The target was an XRE family transcriptional regulator from Paracoccaceae.

Target sequence: MENEWPLILGTAYADHIGKSLYTVAARVGVHSRFFERLAGSSGCRVDTYNAVMGWFDENWPADLAWPEAVPRPSTRAPKRKRRAA

Starting binder sequence: LRRRWRRLIRFLRRQGQRRIAAALAAIEPLLPYLPEDFAENLEEMAEHVEQGELDPEDFAGYVAQSSRRYFARSPNPRHRAQFRRFERAYRAAQ

Predicted complex (target, then binder):
Amino acid sequence: MENEWPLILGTAYADHIGKSLYTVAARVGVHSRFFERLAGSSGCRVDTYNAVMGWFDENWPADLAWPEAVPRPSTRAPKRKRRAA
Amino acid sequence: LRRRWRRLIRFLRRQGQRRIAAALAAIEPLLPYLPEDFAENLEEMAEHVEQGELDPEDFAGYVAQSSRRYFARSPNPRHRAQFRRFERAYRAAQ
């Protein structure tokens, strides 16, 4: 888990949509200072990390390239979801 | 948080954002029951809305999504009912 990857994605997403990182944090559903704290080398919980990476994977703009240095959850080891009865 | 919230509502009304303002007004009675850390985050976000750094629609969506865990299944039936009123107002504002 690398702290820089969510920050790289958040910054690219914010620049692309022309909005602040506060807007991106609100859309993802994390604390307003989430990206600021990651930039300060603070860690985050694994479940938060996975949720943030998943959100970007699912909501990444079609006209924005996914940064090559950042692993994309859908291309690493996708699992098929099973429907429960 | 309530004083900041009321200021935000007035700000949004002056900007013609009446539907978002109405939604945020609907959750105001529940704000005293939020955990302190969450309330502090909302206060900071409200300031960002007033500064033009956070769109009102994105803020209202954050409130709707993030407040559910405190009120949607609250043992207090008045809190559950008030939260449903907020959710209806938020959906109407979209």

All structures and binding effects described here were computed, not measured.

## Variant 1

The replacements N41I, H48P and Y62F made predicted binding much weaker than that of the starting design, which remained the template. Originally, binder Asn41 hydrogen-bonded to target Ser32, His48 rested against target Tyr22, and Tyr62 lay on target Ala26 and Gly29. The variant could not be placed reliably on the target. Isoleucine lacks side-chain hydrogen bonding and proline tends to disrupt helices, so either may have contributed.

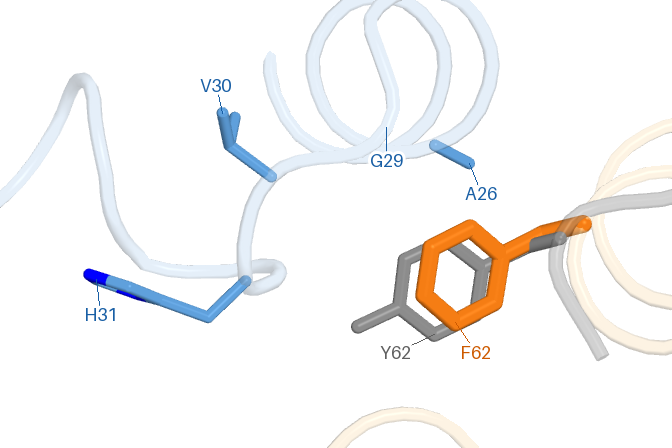
Y62F, with the old side chain in gray, the new one in orange, and target Ala26, Gly29, Val30 and His31 in blue. In every panel, a dashed line is a polar contact in that particular model; the text follows the consensus of the predictions, so the two can differ.

## Variant 2

Together, N41S and H48I came out far behind the template in the prediction. Binder Ile48 still packed against target Tyr22, but Ser41 only grazed target His31 and made neither of asparagine's hydrogen bonds to target Ser32. Serine, although polar, was probably too short to bridge the gap.

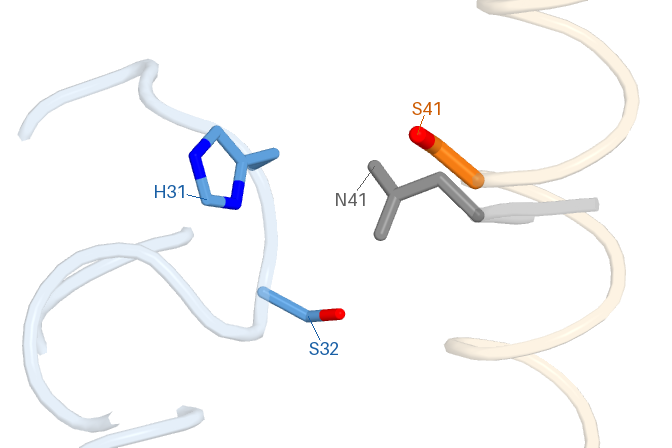
N41S beside target His31 and Ser32.

## Variant 3

With E53G and Y62F, predicted binding was weaker. Binder Gly53 kept the loop's backbone hydrogen bond to target Ser20 but lost the glutamate's packing against target Tyr22. Binder Phe62 covered target Ala26 and Gly29 as tyrosine had. The cost may have come from lost packing, a more flexible loop or the missing hydroxyl.

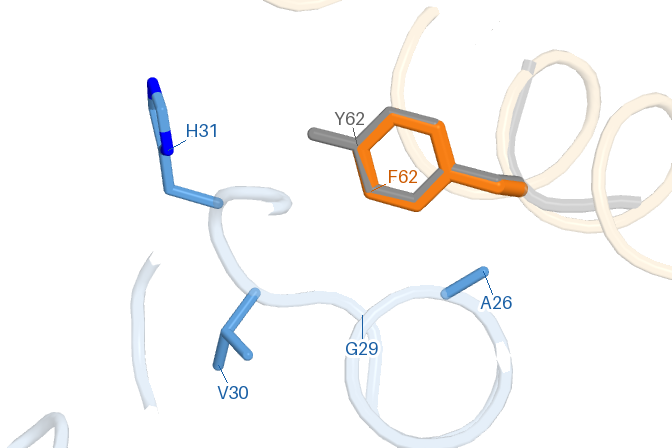
Y62F with target Ala26, Gly29, Val30 and His31.

## Variant 4

Combining E44I, H48D and E53V left predicted binding about unchanged, and the template was kept. Binder Ile44 gave up the glutamate's salt bridge to target Arg33. One helical turn away, Asp48 formed its own bridge to that arginine, in place of histidine's contact with target Tyr22. One bridge may have compensated for the other. Binder Val53 preserved the contacts with target Ser20 and Tyr22.

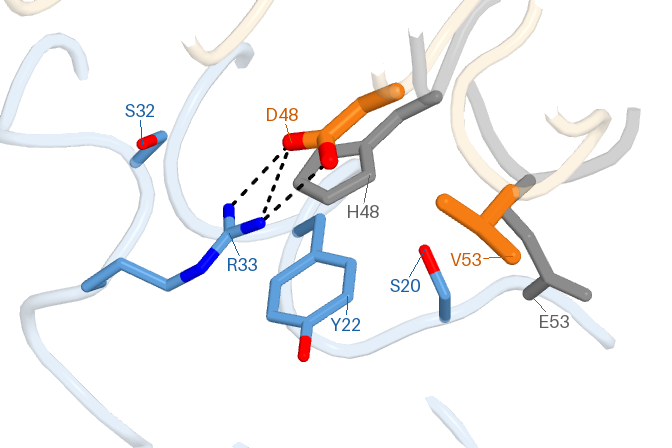
E53V and H48D near target Ser20, Tyr22, Ser32 and Arg33.

## Variant 5

The pair H48R and S66Q came out ahead in the prediction, and this variant became the template. Binder Arg48 packed against target Tyr22 as histidine had, and added a hydrogen bond to it. Where binder Ser66 had made no lasting contact, the longer Gln66 reached target Gly29 and hydrogen-bonded to its backbone. Binder Tyr62 also gained packing against target Val30 and a hydrogen bond to its backbone. Longer polar side chains appeared to suit these sites, although the credit could not be divided between them.

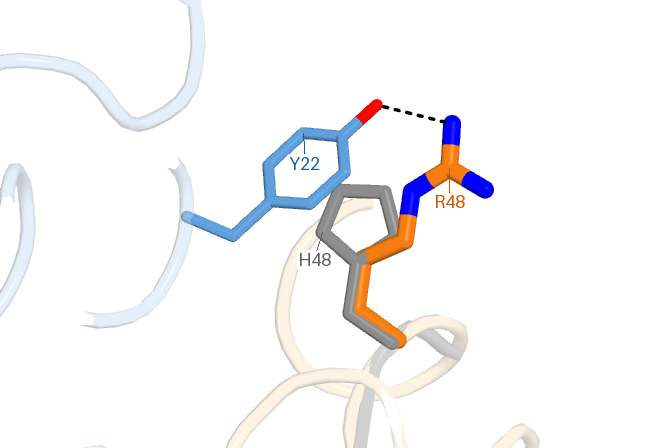
H48R beside target Tyr22.

## Variant 6

The calculation strongly disfavored E44Q, E53D and D55L relative to the new template. Binder Gln44 lost the salt bridge to target Arg33, and Leu55 merely packed against target Lys19, where aspartate had paired with the charge. Binder Asp53 kept the backbone bond to target Ser20, while Tyr62 lost its bond to target Val30. Removing two acidic partners of a basic surface was the likeliest cause.

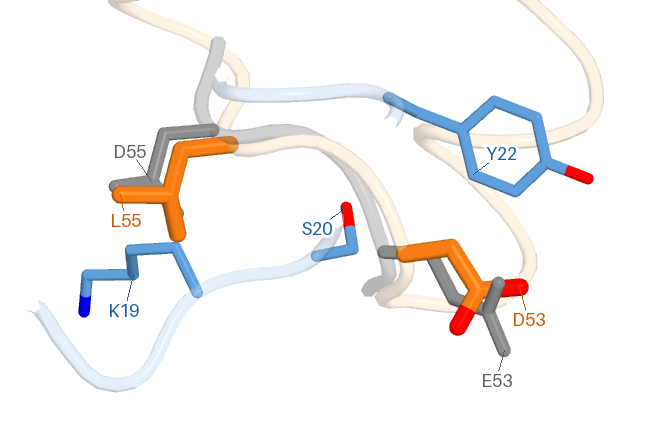
E53D and D55L with target Lys19, Ser20 and Tyr22.

## Variant 7

A variant carrying N41A, Y62F and Q66Y was far less likely to bind, by the model. No dependable arrangement of the complex emerged. Each replacement removed a group used for hydrogen bonding in the template, where binder Asn41 engaged target His31 and Ser32, Tyr62 the backbone of target Val30, and Gln66 that of target Gly29. Their combined loss could explain the result.

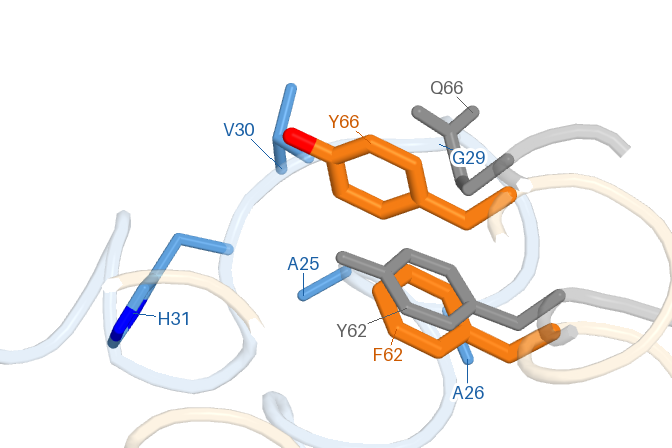
Y62F and Q66Y near target Ala25, Ala26, Gly29, Val30 and His31.

## Variant 8

Predicted binding was much weaker after N41F and E53M, and the binder's position became uncertain. Binder Glu53 had bonded to target Ser20 through its backbone, which methionine could in principle also do. Suspicion therefore fell more on Phe41, which put a bulky nonpolar ring where a small amide had bonded to target His31 and Ser32.

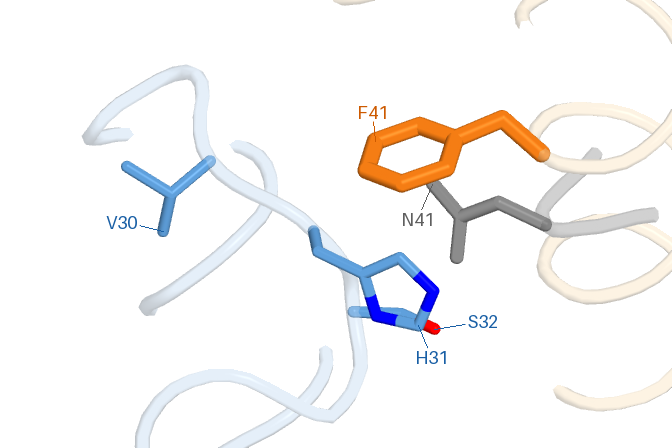
N41F with target Val30, His31 and Ser32.

## Variant 9

The replacements D55M and D58E put the variant far behind in the prediction. Binder Met55 only brushed target Lys19, so that salt bridge was gone. Binder Glu58 still paired with target Arg27 but no longer packed against it as aspartate had, and binder Arg48 lost its hydrogen bond to target Tyr22. Both charge and side-chain length may have mattered along this edge.

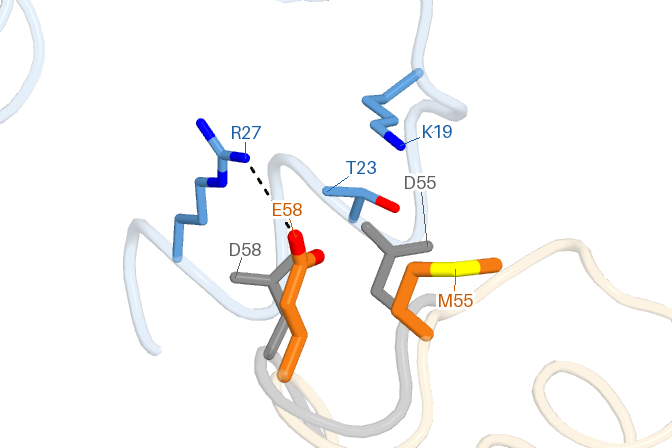
D58E and D55M near target Lys19, Thr23 and Arg27.

## Variant 10

Introducing N41D with the reversion R48H gave much weaker predicted binding. Binder Asp41 kept both hydrogen bonds to target Ser32 but lost the one to target His31. Binder His48 lay against target Tyr22 without arginine's hydrogen bond. Elsewhere in the binder, Glu53 gained packing against target Tyr22, and Tyr62 lost its bond to target Val30. Similar packing apparently could not make up for a sparser set of hydrogen bonds.

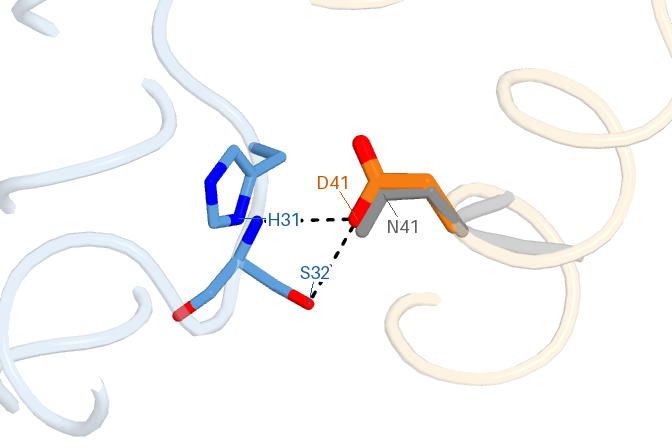
N41D beside target His31 and Ser32.

## Variant 11

With E53Y, D55R and D58L, the design was strongly disfavored by the calculation, and its placement on the target was unreliable. In the template, binder Asp55 and Asp58 had formed salt bridges to target Lys19 and Arg27. Removing both acids, and introducing a positive charge where the lysine's partner had been, probably spoiled the electrostatic match.

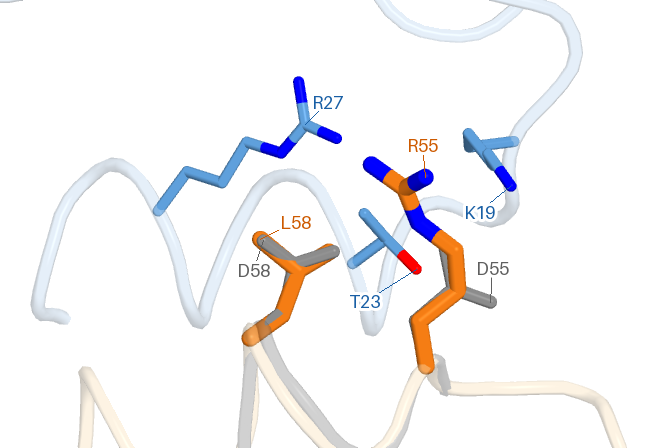
D58L and D55R with target Lys19, Thr23 and Arg27, the variant superimposed on the template's pose.

## Variant 12

By the model, R48W, E53N and Y62R made binding far less likely. No trustworthy complex was obtained, so only the old contacts offered clues. Tryptophan may have been unable to reproduce the hydrogen bond from binder Arg48 to target Tyr22. At binder position 62, a flexible, charged arginine was probably a poor substitute for a ring lying across target Ala26, Gly29 and Val30.

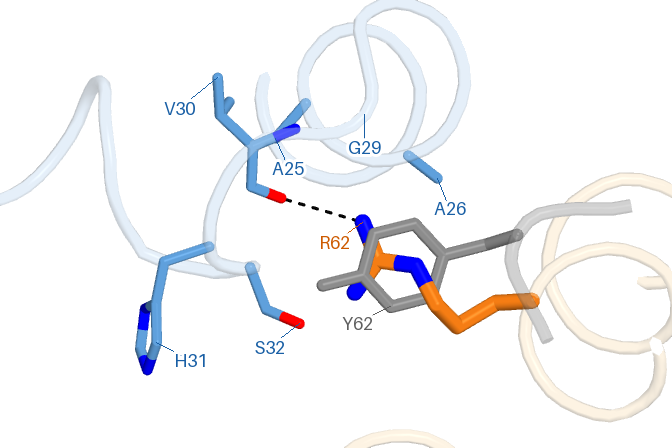
Y62R among target Ala25, Ala26, Gly29, Val30, His31 and Ser32.

## Variant 13

The variant with R48S and E53Q finished far behind the template in the prediction. Binder Gln53 maintained the backbone hydrogen bond to target Ser20. Binder Ser48, however, scarcely reached target Tyr22, which arginine had held through both packing and a hydrogen bond. The shortened side chain was thus the more plausible cause.

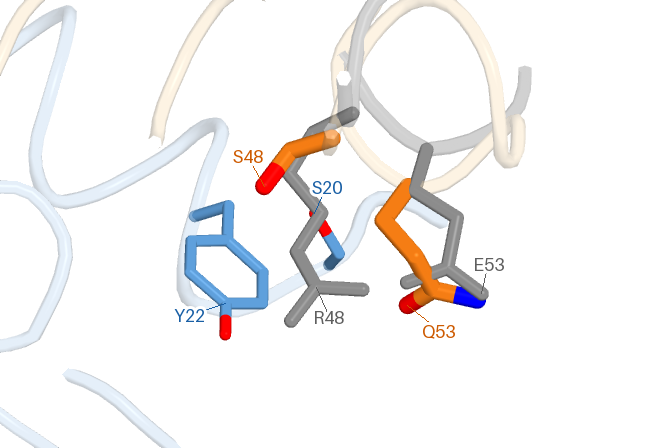
E53Q and R48S near target Ser20 and Tyr22.

## Variant 14

Making N41L, E44D and E53D together weakened predicted binding greatly and left no well-defined complex. Leucine resembles asparagine in size but cannot supply the hydrogen bonds that binder Asn41 made to target His31 and Ser32. Shortening binder Glu44, the partner of target Arg33, may have added to the loss.

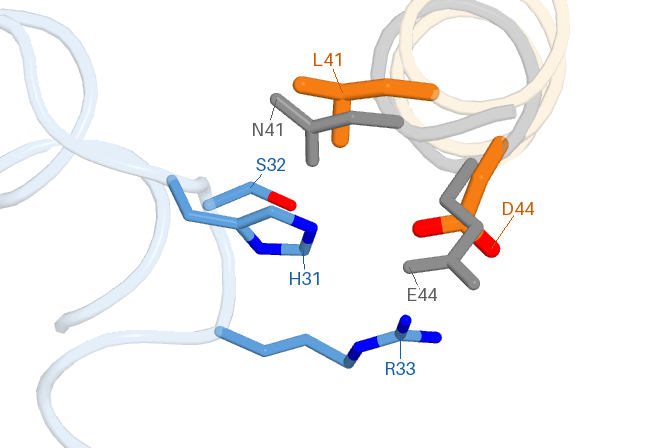
N41L and E44D with target His31, Ser32 and Arg33.

## Variant 15

The pair E44D and Q66L was heavily disfavored by the calculation. Binder Asp44 retained the salt bridge to target Arg33, lost the packing against it and gained a hydrogen bond to target Ser32. Binder Leu66 lost glutamine's hold on target Gly29. Hydrogen bonds also disappeared from binder Asn41, Arg48 and Tyr62 to target His31, Tyr22 and Val30, respectively. Such scattered losses suggested a shift across the interface, which one conserved salt bridge could not offset.

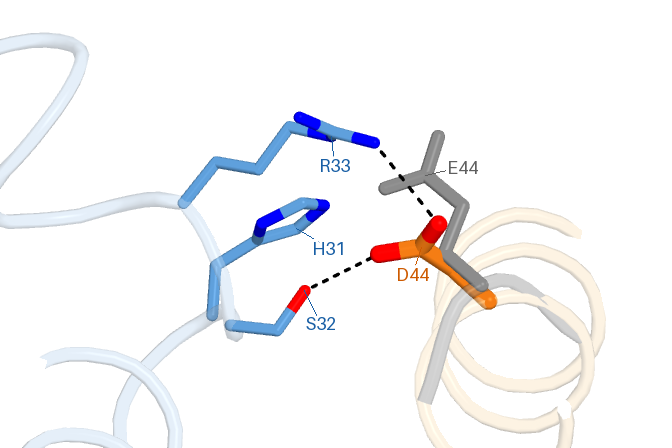
E44D beside target His31, Ser32 and Arg33.

## Variant 16

Much weaker binding was predicted for E44L, M45R and D58N, and the binder could not be positioned with confidence. The replacements removed the acids that had paired with target Arg33 and Arg27. They also put a positive charge where binder Met45 had rested on target Ser32, a change likely to be unwelcome on this basic surface.

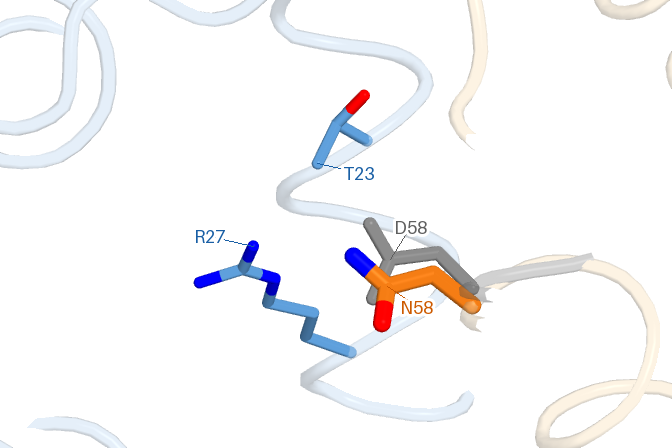
D58N with target Thr23 and Arg27, the variant superimposed on the template's pose.

## Variant 17

With E57A, A60L and R69P, predicted binding was stronger, and this variant became the template. All three positions lay in the binder's fourth helix, and none touched the target consistently before or after. In the preceding loop, binder Leu54 gained packing against target Tyr22, while Asp55 gained packing against target Lys19 and a hydrogen bond from its own backbone to target Thr23. Binder Tyr62 lost its contacts with target Val30. The replacements may have reseated the helix and loop, but the contacts did not reveal how, or which one mattered.

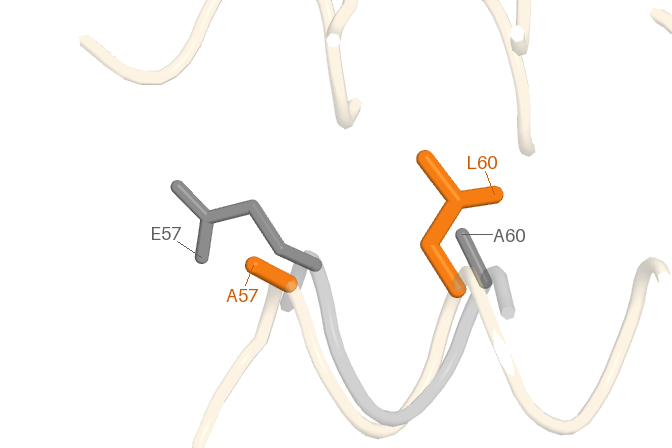
E57A and A60L, with no target residue near enough to be drawn.

## Variant 18

Adding R19L and P77A left the variant roughly level with the template in the prediction, and neither was carried forward. These positions, in the binder's second and fifth helices, made no persistent target contact with either the old or the new side chains, consistent with the lack of effect.

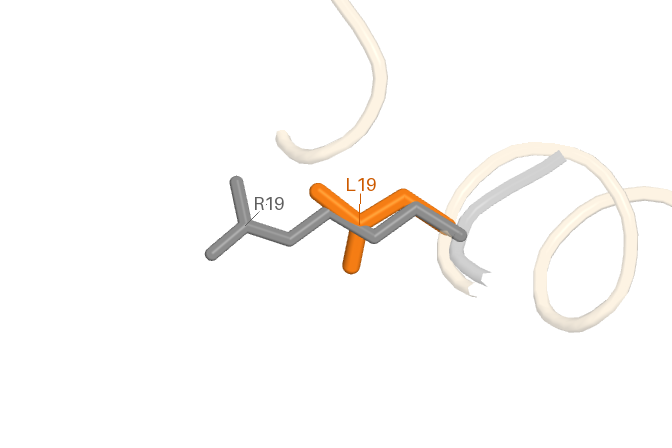
R19L, with no target residue near enough to be drawn.

## What the predictions favored

The best design was variant 17, which carried H48R, E57A, A60L, S66Q and R69P. Its predicted binding was far stronger than that of the starting design, and its interface was modelled with confidence.

Final binder sequence: LRRRWRRLIRFLRRQGQRRIAAALAAIEPLLPYLPEDFAENLEEMAERVEQGELDPADFLGYVAQQSRPYFARSPNPRHRAQFRRFERAYRAAQ

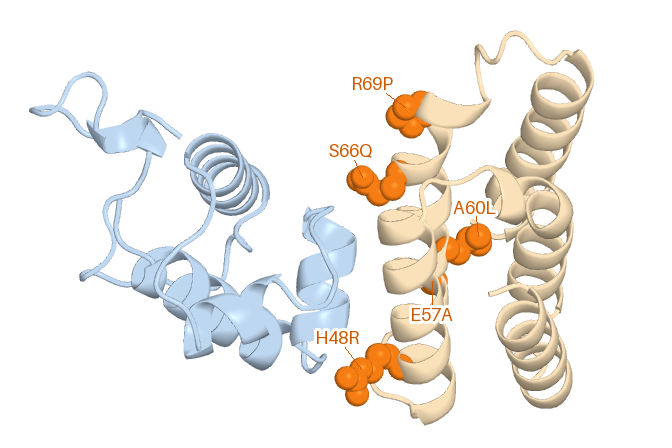
The final complex, with the target in pale blue, the binder in pale orange and the side chains that differ from the start as orange spheres.

The predictions favored a binder that met the target's positive charges with acids: binder Glu44 opposite target Arg33, Asp55 opposite target Lys19, and Asp58 opposite target Arg27. Losing one of these acids was tolerated only in the variant where binder Asp48 took over the bridge to target Arg33.

They also favored polar side chains with suitable reach. Binder Asn41 supplied a compact amide for target His31 and Ser32, and every variant that replaced it fell far behind, although each carried other replacements. The long side chains of binder Arg48 and Gln66, favored as a pair, reached target Tyr22 and Gly29. In the final design Arg48 kept its hydrogen bond despite lying near the like charge of target Arg33, whereas Gln66 retained only packing.

Further packing came from binder Tyr62 on target Ala26 and Gly29, Met45 on target Ser32, and Leu54 on target Tyr22 and Thr23. Binder position 53 bonded to target Ser20 through its backbone, a contact that survived several different side chains. Positions in the fourth helix that did not touch the target also offered room for predicted gains.

Because replacements were always made in groups, the cautions for individual positions remain inferences. The calculations argued against nonpolar or basic residues in place of the binder's paired acids, against giving up the amides at positions 41 and 66 or the tyrosine at 62, and against a residue at 48 that made no polar contact with the target.